Designing a minibinder against a hemoglobin-like flavoprotein

A surface that mixes oily side chains with acidic ones poses a chemical problem: a binder gains by covering the first kind, but pays for stripping water from the second. The target here, a hemoglobin-like flavoprotein from Sphingomonadaceae, presents such a site, with methionine, leucine and phenylalanine lying among glutamates on its helices.

The target sequence is: MMTDSATIDDSPAMMAVMERAGEAGVDIVPIIFDRFFAEFPETRALFPHVEAAAGRMVNETLEALFGLAEGAWWVNTTIVNFVDLHRNYGAIPMAQWTAWIDMTVDALLEAASESADGGAAWRRQAERLKAMIDA

The starting design, an 86-residue minibinder, is: RRRRVRVRVGNVAADIVEARRLAGNPVRREGDLAVFFVRRDGKALILVKPGGTTMSFEILDPDDLDEPSEEQVDDAVELFREALAQ

This is the structural model for those sequences.
Amino acid sequence: MMTDSATIDDSPAMMAVMERAGEAGVDIVPIIFDRFFAEFPETRALFPHVEAAAGRMVNETLEALFGLAEGAWWVNTTIVNFVDLHRNYGAIPMAQWTAWIDMTVDALLEAASESADGGAAWRRQAERLKAMIDA
Amino acid sequence: RRRRVRVRVGNVAADIVEARRLAGNPVRREGDLAVFFVRRDGKALILVKPGGTTMSFEILDPDDLDEPSEEQVDDAVELFREALAQ
Repeated sequence: MMTDSATIDDSPAMMAVMERAGEAGVDIVPIIFDRFFAEFPETRALFPHVEAAAGRMVNETLEALFGLAEGAWWVNTTIVNFVDLHRNYGAIPMAQWTAWIDMTVDALLEAASESADGGAAWRRQAERLKAMIDA
Repeated sequence: RRRRVRVRVGNVAADIVEARRLAGNPVRREGDLAVFFVRRDGKALILVKPGGTTMSFEILDPDDLDEPSEEQVDDAVELFREALAQ
């Protein structure tokens, strides 16, 4: 019987972070894009309609990370299709994928004032997502 | 009366949480699209397409206190599909 209180299922801790971030009421979407465009100003031309696309990309990133934690069947297919679609716009450097994912997680954890197990859970899934994209 | 809702901004995390809590109780399902009614910060509709898109829409007519009208849901679905076409 596993009574150690330790869990390897990241999804409860990740959900708790999401709940705290939601309660804080912070809009992380402009935060992420401001940071991303500051680091990669050349990418701004790829988003002529930032307002229309911005929330969707953040949402898709969060949902993918959650799907990885939950072992959802659709996540592998979704990530492959997402990467293949973006290759049609030219090869996206891994540095940009990495920065986007990390900036998304950073902004979420900051909004939640997270400093412990929830942060570790989100970063584990972020590393999994980066590894899948690199493959 | 096409516009009984508008895109609600500013809280992607809360929208995802509420959609996941309500996953078994949509007020409408059209193919893979699910629509949920929520009462956080006023009344809203949260629309989810599996594979990564959640958007929320603020309901502009407070007369529908405990459930959305068909027209409110129709407007939200139209706006959601327009956003996905971009």

Nothing here is measured; all structures and outcomes are computed predictions.

At the start, the binder's first helix sets Val12, Ala13, Ala14, Ile16, Val17 and Arg20 against the target, while its Asn11 and Thr54 add hydrogen bonds. Each candidate is made from, and compared with, the best design so far, called the parent.

Glycine 10 to proline is evaluated for its effect on binding, and the predicted call is neutral. This loop glycine grazes target Gly25, Val26 and Asp27, whereas proline keeps no lasting contact. Binder Arg21 gains a salt bridge to target Glu19, but the parent stays.

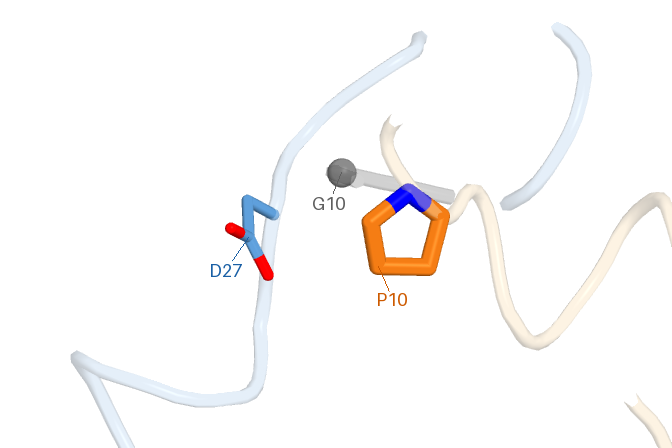
Glycine 10 (gray) to proline (orange), with target Asp27 (blue). Each close-up shows one of several predicted models, with close polar atoms joined by dashes; the description keeps to bonds found in a majority of the models.

With asparagine 11 to tyrosine, binding drops, per the model. The loop asparagine hydrogen-bonds to the backbone of target Gly22, and the tyrosine candidate cannot be placed reliably. A bulky ring probably cannot reproduce that short polar link.

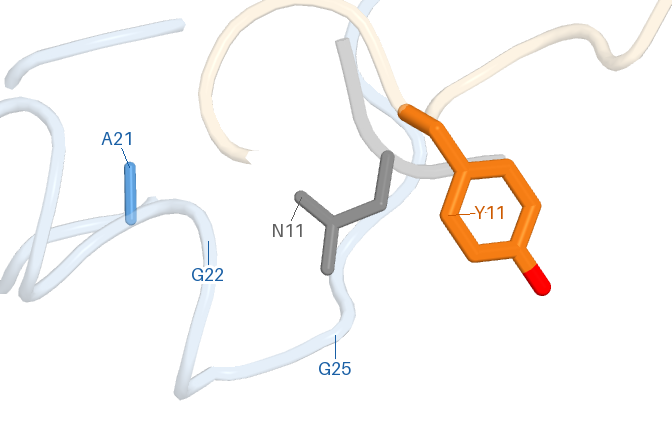
Asparagine 11 to tyrosine, with target Ala21, Gly22 and Gly25.

Valine 17 to lysine greatly weakens predicted binding. Valine rests on target Met18 and Glu19; with lysine, no dependable complex emerges. Despite the nearby glutamate, a flexible charged chain seems a poor substitute for compact nonpolar packing.

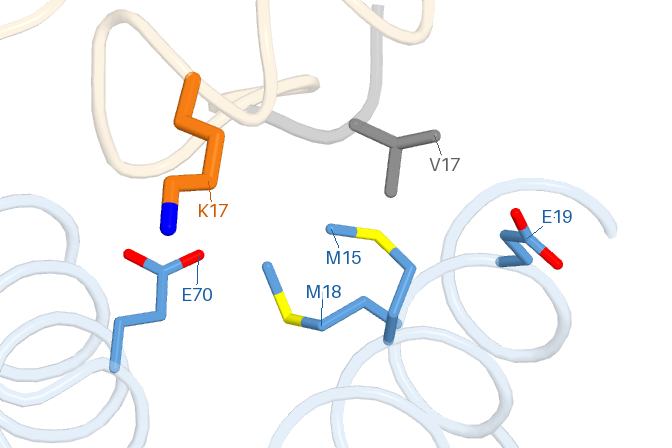
Valine 17 to lysine, overlaid on the parent's pose, with target Met15, Met18, Glu19 and Glu70.

Together, glutamate 18 to aspartate, alanine 23 to serine and leucine 84 to alanine leave the binder's predicted potency about the same. Binder positions 18 and 23 hold no persistent contact, and 84, in the second helix, only skims target Arg56 either way. Contacts appear elsewhere, including binder Val12 against target Val58, but the parent is kept.

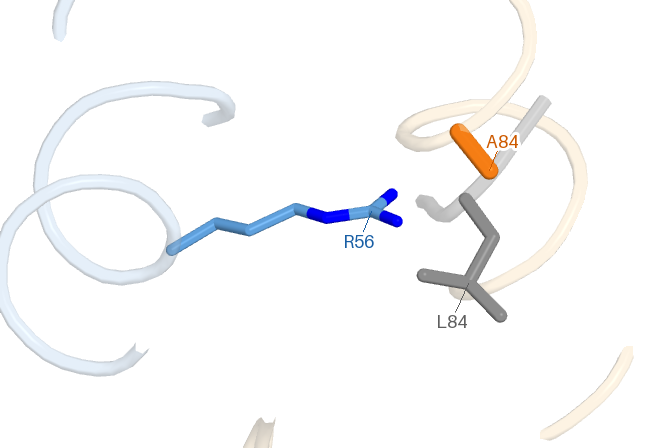
Leucine 84 to alanine, with target Arg56.

For alanine 14 to leucine, isoleucine 16 to glutamine and glycine 51 to lysine, the computed binding verdict is much worse. In the parent, Ala14 lies against target Gly22, Ile16 covers target Met18, Leu62 and Glu63, and loop residue Gly51 brushes target Trp74 and Thr78. The candidate's placement is uncertain, and no single mutation can be blamed.

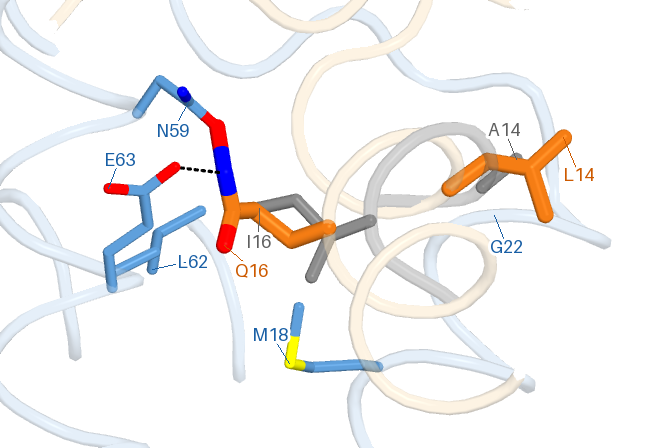
Isoleucine 16 to glutamine and alanine 14 to leucine, with target Met18, Gly22, Leu62 and Glu63.

Relative to the parent, isoleucine 16 to lysine sharply lowers predicted affinity, leaving no trustworthy pose. Lysine might reach target Glu63, but putting charge beside target Met18 and Leu62 probably costs more than that pairing returns.

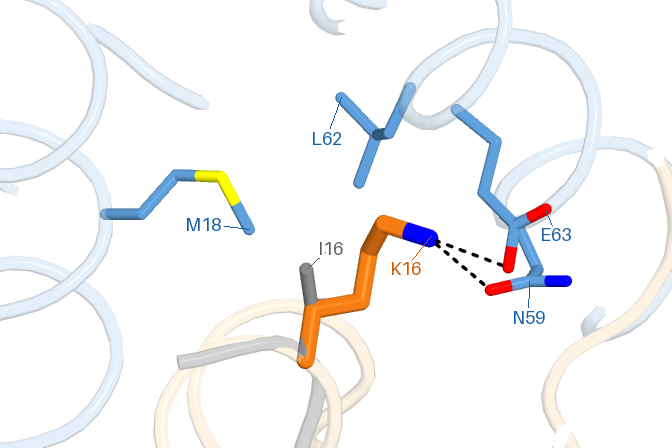
Isoleucine 16 to lysine, with target Met18, Asn59, Leu62 and Glu63.

Alanine 13 to leucine, valine 17 to threonine and leucine 84 to glutamate are evaluated together, and the predicted call is unfavorable. The parent's Ala13 nestles against target Met18 and Ala21, while this candidate has no clear seat. Leucine may crowd that spot, or threonine's hydroxyl may spoil valine's packing; the effects are not separated.

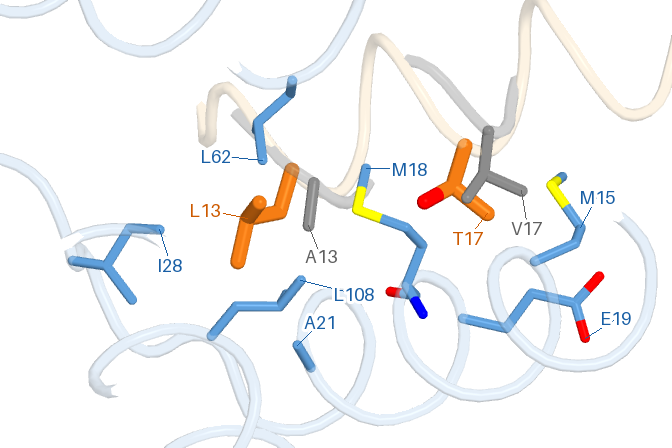
Alanine 13 to leucine and valine 17 to threonine, with target Met15, Met18, Glu19 and Ala21.

With alanine 13 to glutamate, binding drops steeply, per the model, and the arrangement becomes doubtful. The nonpolar spot at target Met18 and Ala21 likely offers a carboxylate neither room nor a partner.

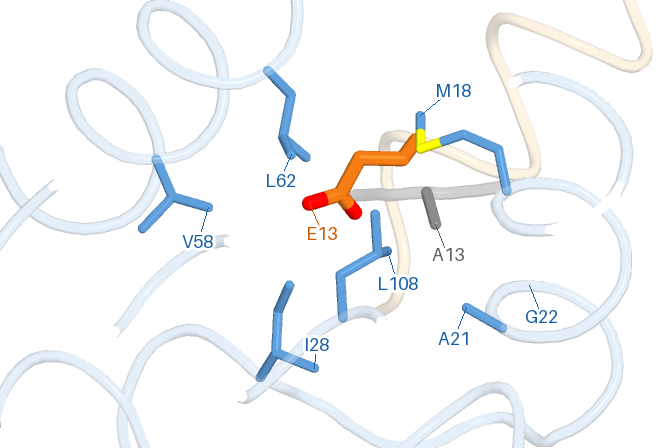
Alanine 13 to glutamate, overlaid on the parent's pose, with target Met18, Ala21, Ile28, Leu62 and Leu108.

Valine 12 to glutamate, alanine 14 to leucine and glycine 51 to tyrosine greatly weaken predicted binding. The parent's Val12 leans on target Asn59, and the other two mutations put bulk where tiny residues approach the target. Either charge or crowding could explain why no convincing complex forms.

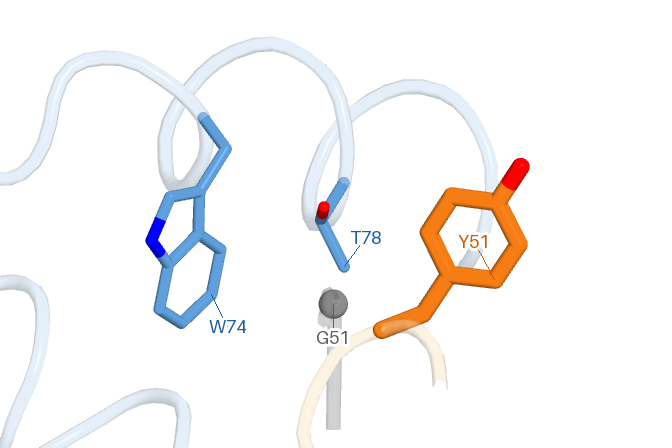
Glycine 51 to tyrosine, overlaid on the parent's pose, with target Trp74 and Thr78.

Isoleucine 16 to asparagine renders the binder less potent in the prediction, with its position unresolved. Asparagine is uncharged, so losing nonpolar cover over target Met18 and Leu62 appears costly in itself.

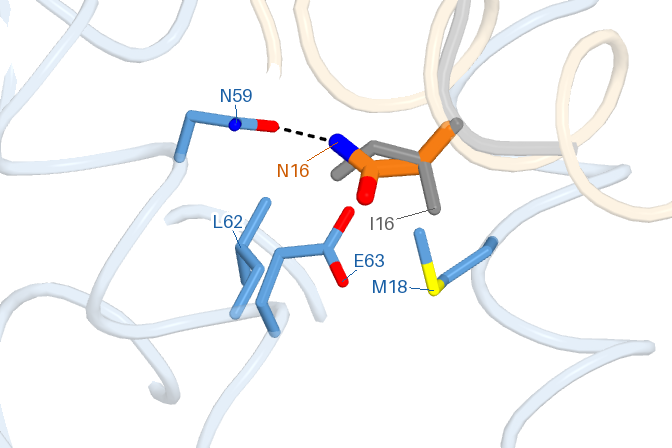
Isoleucine 16 to asparagine, with target Met18, Asn59, Leu62 and Glu63.

For arginine 20 to histidine, the computed verdict is much worse. Arginine lies against target Met15 and Phe66 while forming salt bridges with target Glu63 and Glu70. Histidine, shorter and mostly neutral, yields no reliable pose, plausibly because it cannot do both jobs.

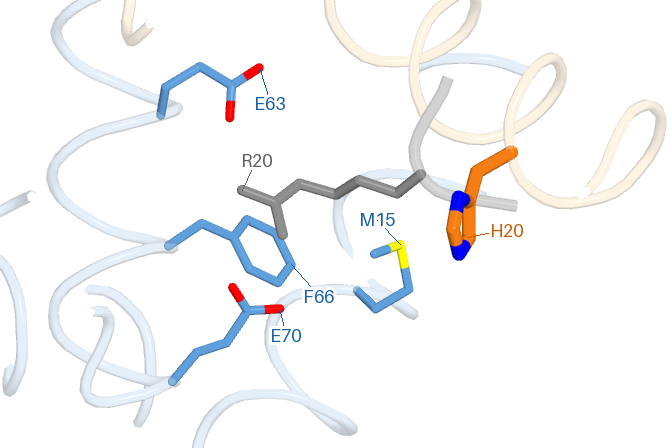
Arginine 20 to histidine, overlaid on the parent's pose, with target Met15, Glu63, Phe66 and Glu70.

Against the parent, asparagine 11 to aspartate, arginine 20 to alanine and leucine 84 to glutamate sharply lower expected affinity. No contacts can be assigned with confidence. Together they remove a hydrogen-bond donor and arginine's salt bridges while adding negative charge, which this acidic site may repel.

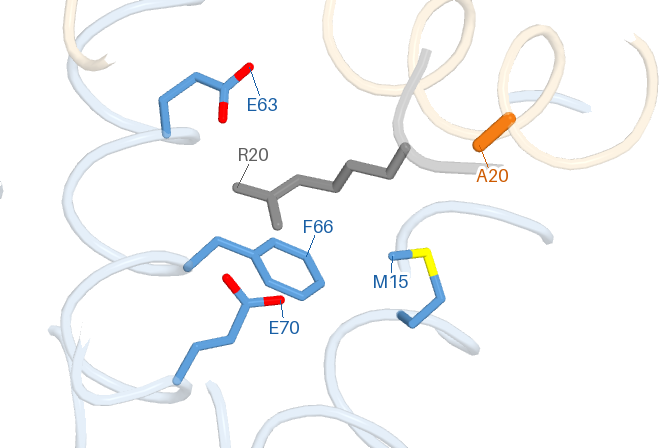
Arginine 20 to alanine, overlaid on the parent's pose, with target Met15, Glu63, Phe66 and Glu70.

Valine 12 to glutamine, arginine 20 to methionine and glycine 51 to tyrosine are evaluated, and the predicted call is strongly unfavorable, with no settled fit. Methionine could mimic arginine's packing but not its pairing with the target's glutamates, though the other mutations may share the blame.

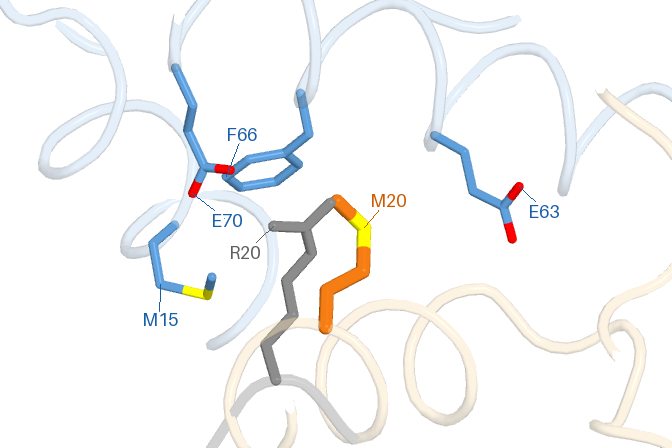
Arginine 20 to methionine, with target Met15, Glu63, Phe66 and Glu70.

With isoleucine 16 to threonine, glycine 52 to serine and leucine 84 to aspartate, modelled binding falls steeply and the placement is unclear. The parent's loop Gly52 only skirts target Asn59, Glu60 and Glu63. A smaller, more polar residue at 16 fits the earlier losses there, but is not isolated.

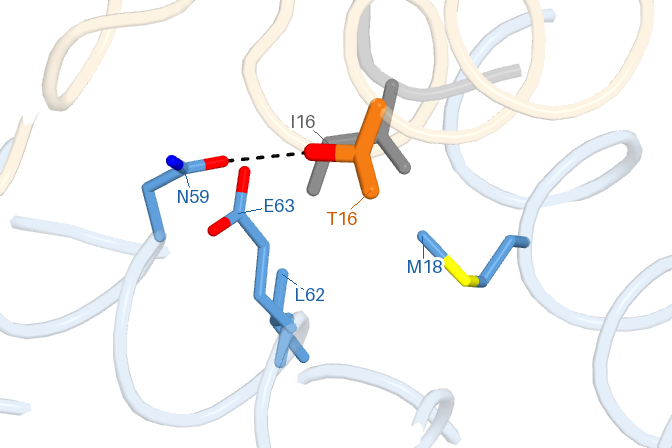
Isoleucine 16 to threonine, with target Met18, Asn59, Leu62 and Glu63.

Valine 17 to alanine greatly weakens predicted binding, and no credible pose remains. Alanine adds neither charge nor bulk, which suggests that valine's branches are needed to fill the space against target Met18 and Glu19.

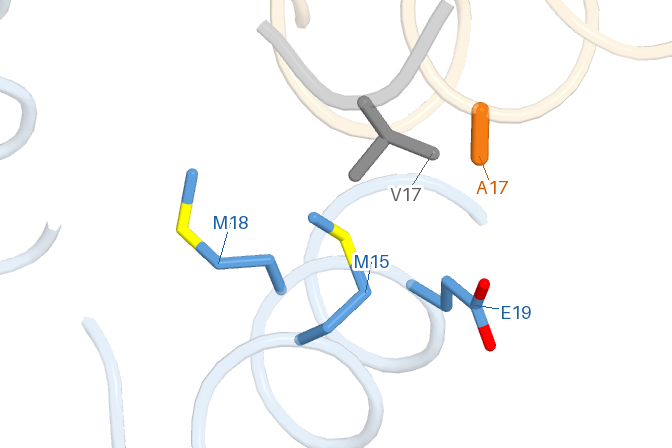
Valine 17 to alanine, overlaid on the parent's pose, with target Met15, Met18 and Glu19.

Arginine 20 to tyrosine renders the binder far less potent in the model, without a well-defined complex. A ring might suit target Met15 and Phe66, but offers the neighboring glutamates no positive charge. The starting design is still the parent.

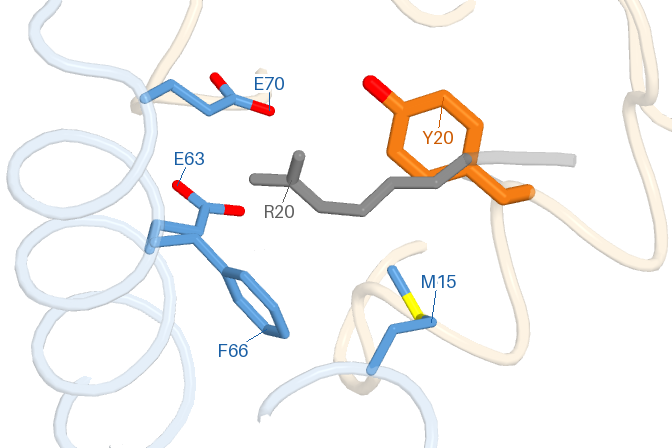
Arginine 20 to tyrosine, with target Met15, Glu63, Phe66 and Glu70.

For valine 9 to proline, glycine 10 to aspartate and alanine 83 to isoleucine, the computed verdict is much improved, and this candidate becomes the parent. In the binder's loop, Pro9 meets target Gly55 where valine had no stable contact, and Asp10 rests against target Asp27, which glycine only grazed. In the second helix, Ile83 packs against target Ala52, where alanine merely brushed target Arg56. Binder Val7 and Val12 also gain packing, against target Ala52 and Val58 respectively. A broader interface may explain the gain, but no mutation earns sole credit, and two adjacent aspartates are not an obvious advantage.

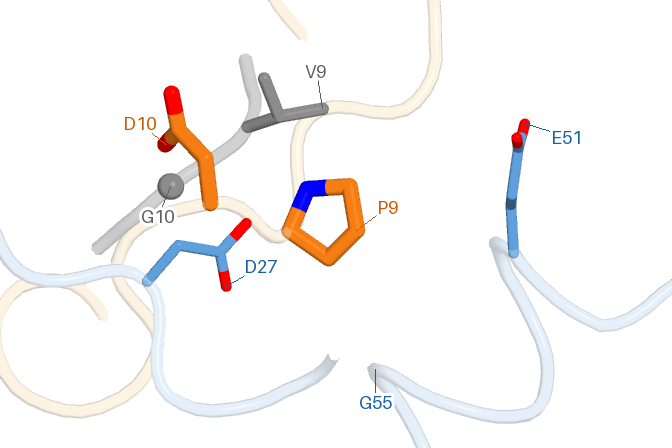
Valine 9 to proline and glycine 10 to aspartate, with target Asp27, Glu51 and Gly55.

With that parent as the baseline, proline 9 to phenylalanine raises predicted affinity and is carried forward. The ring keeps the contact with target Gly55 and extends to target Arg56. Glycine leaves a helix's backbone exposed, and a broad ring probably covers it better than proline or valine. Binder Val17 also reaches target Met15, while binder Val7 leaves target Ala52.

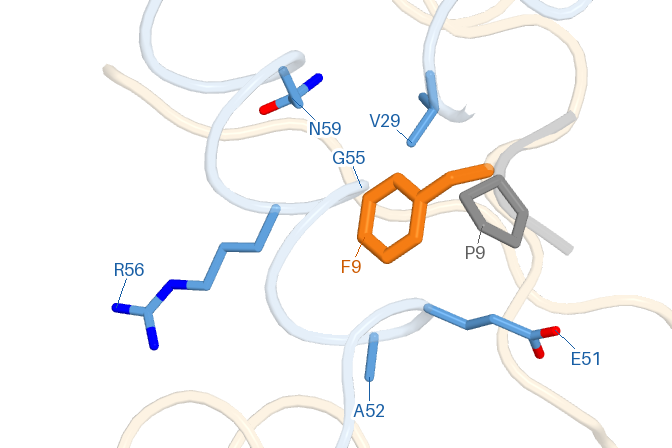
Proline 9 to phenylalanine, with target Val29, Ala52, Gly55 and Arg56.

Proline 50 to serine is evaluated, and the predicted call is favorable, so it is kept. Neither residue, in the binder's fourth strand, holds a steady contact with the target, and binder Met55 loses its packing against target Arg56. The contacts do not explain this gain.

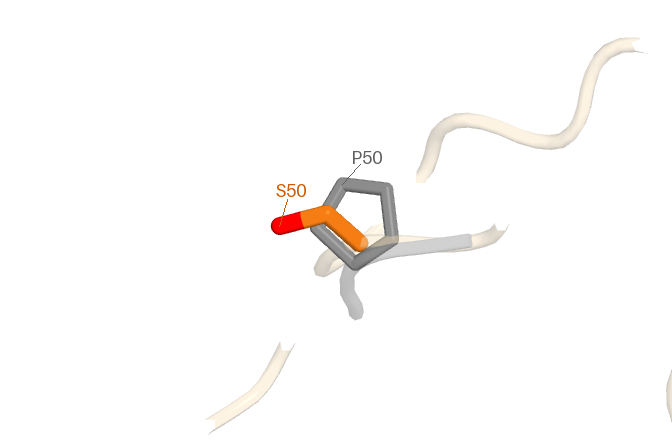
Proline 50 to serine, with no target residue close enough to draw.

The best design overall, predicted to bind far better than the start, carries Phe9, Asp10, Ser50 and Ile83: RRRRVRVRFDNVAADIVEARRLAGNPVRREGDLAVFFVRRDGKALILVKSGGTTMSFEILDPDDLDEPSEEQVDDAVELFREILAQ

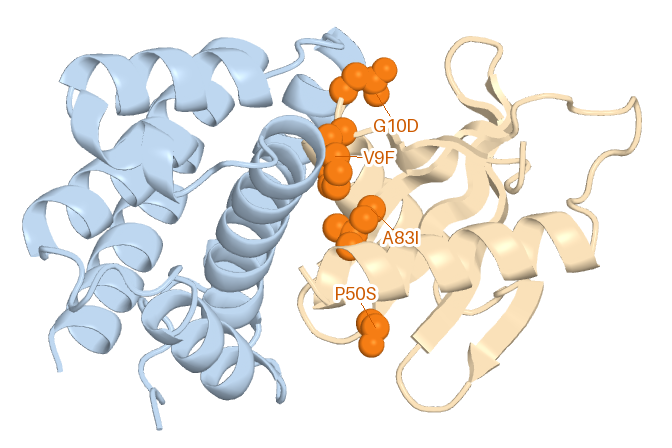
The final complex, with the target pale blue, the binder pale orange and side chains changed from the start as orange spheres.

The predictions favor a binder whose first helix fits closely around target Met18: small Ala13, with branched, nonpolar Ile16 and Val17. They favor arginine at 20, which in the confidently modelled final complex covers target Met15 and Phe66 and pairs with target Glu70. Around this core, binder Arg21 and Lys49 pair with target Glu19 and Glu63 respectively, and binder Asn11, Thr53 and Thr54 supply hydrogen bonds.

They also favor extending the interface, with Val12 against target Val58 and Asn59 and an aromatic ring at binder position 9 over target Ala52, Gly55 and Arg56. Binder Asp10 and Ile83, whose backbone ends up hydrogen-bonded to target Arg56, are supported only as part of a group, and Ser50 helps for reasons unknown. The changes to avoid in the binder are charge at 13, polar residues at 16, a charged or smaller residue at 17, tyrosine at 11, and trading Arg20 for a neutral side chain.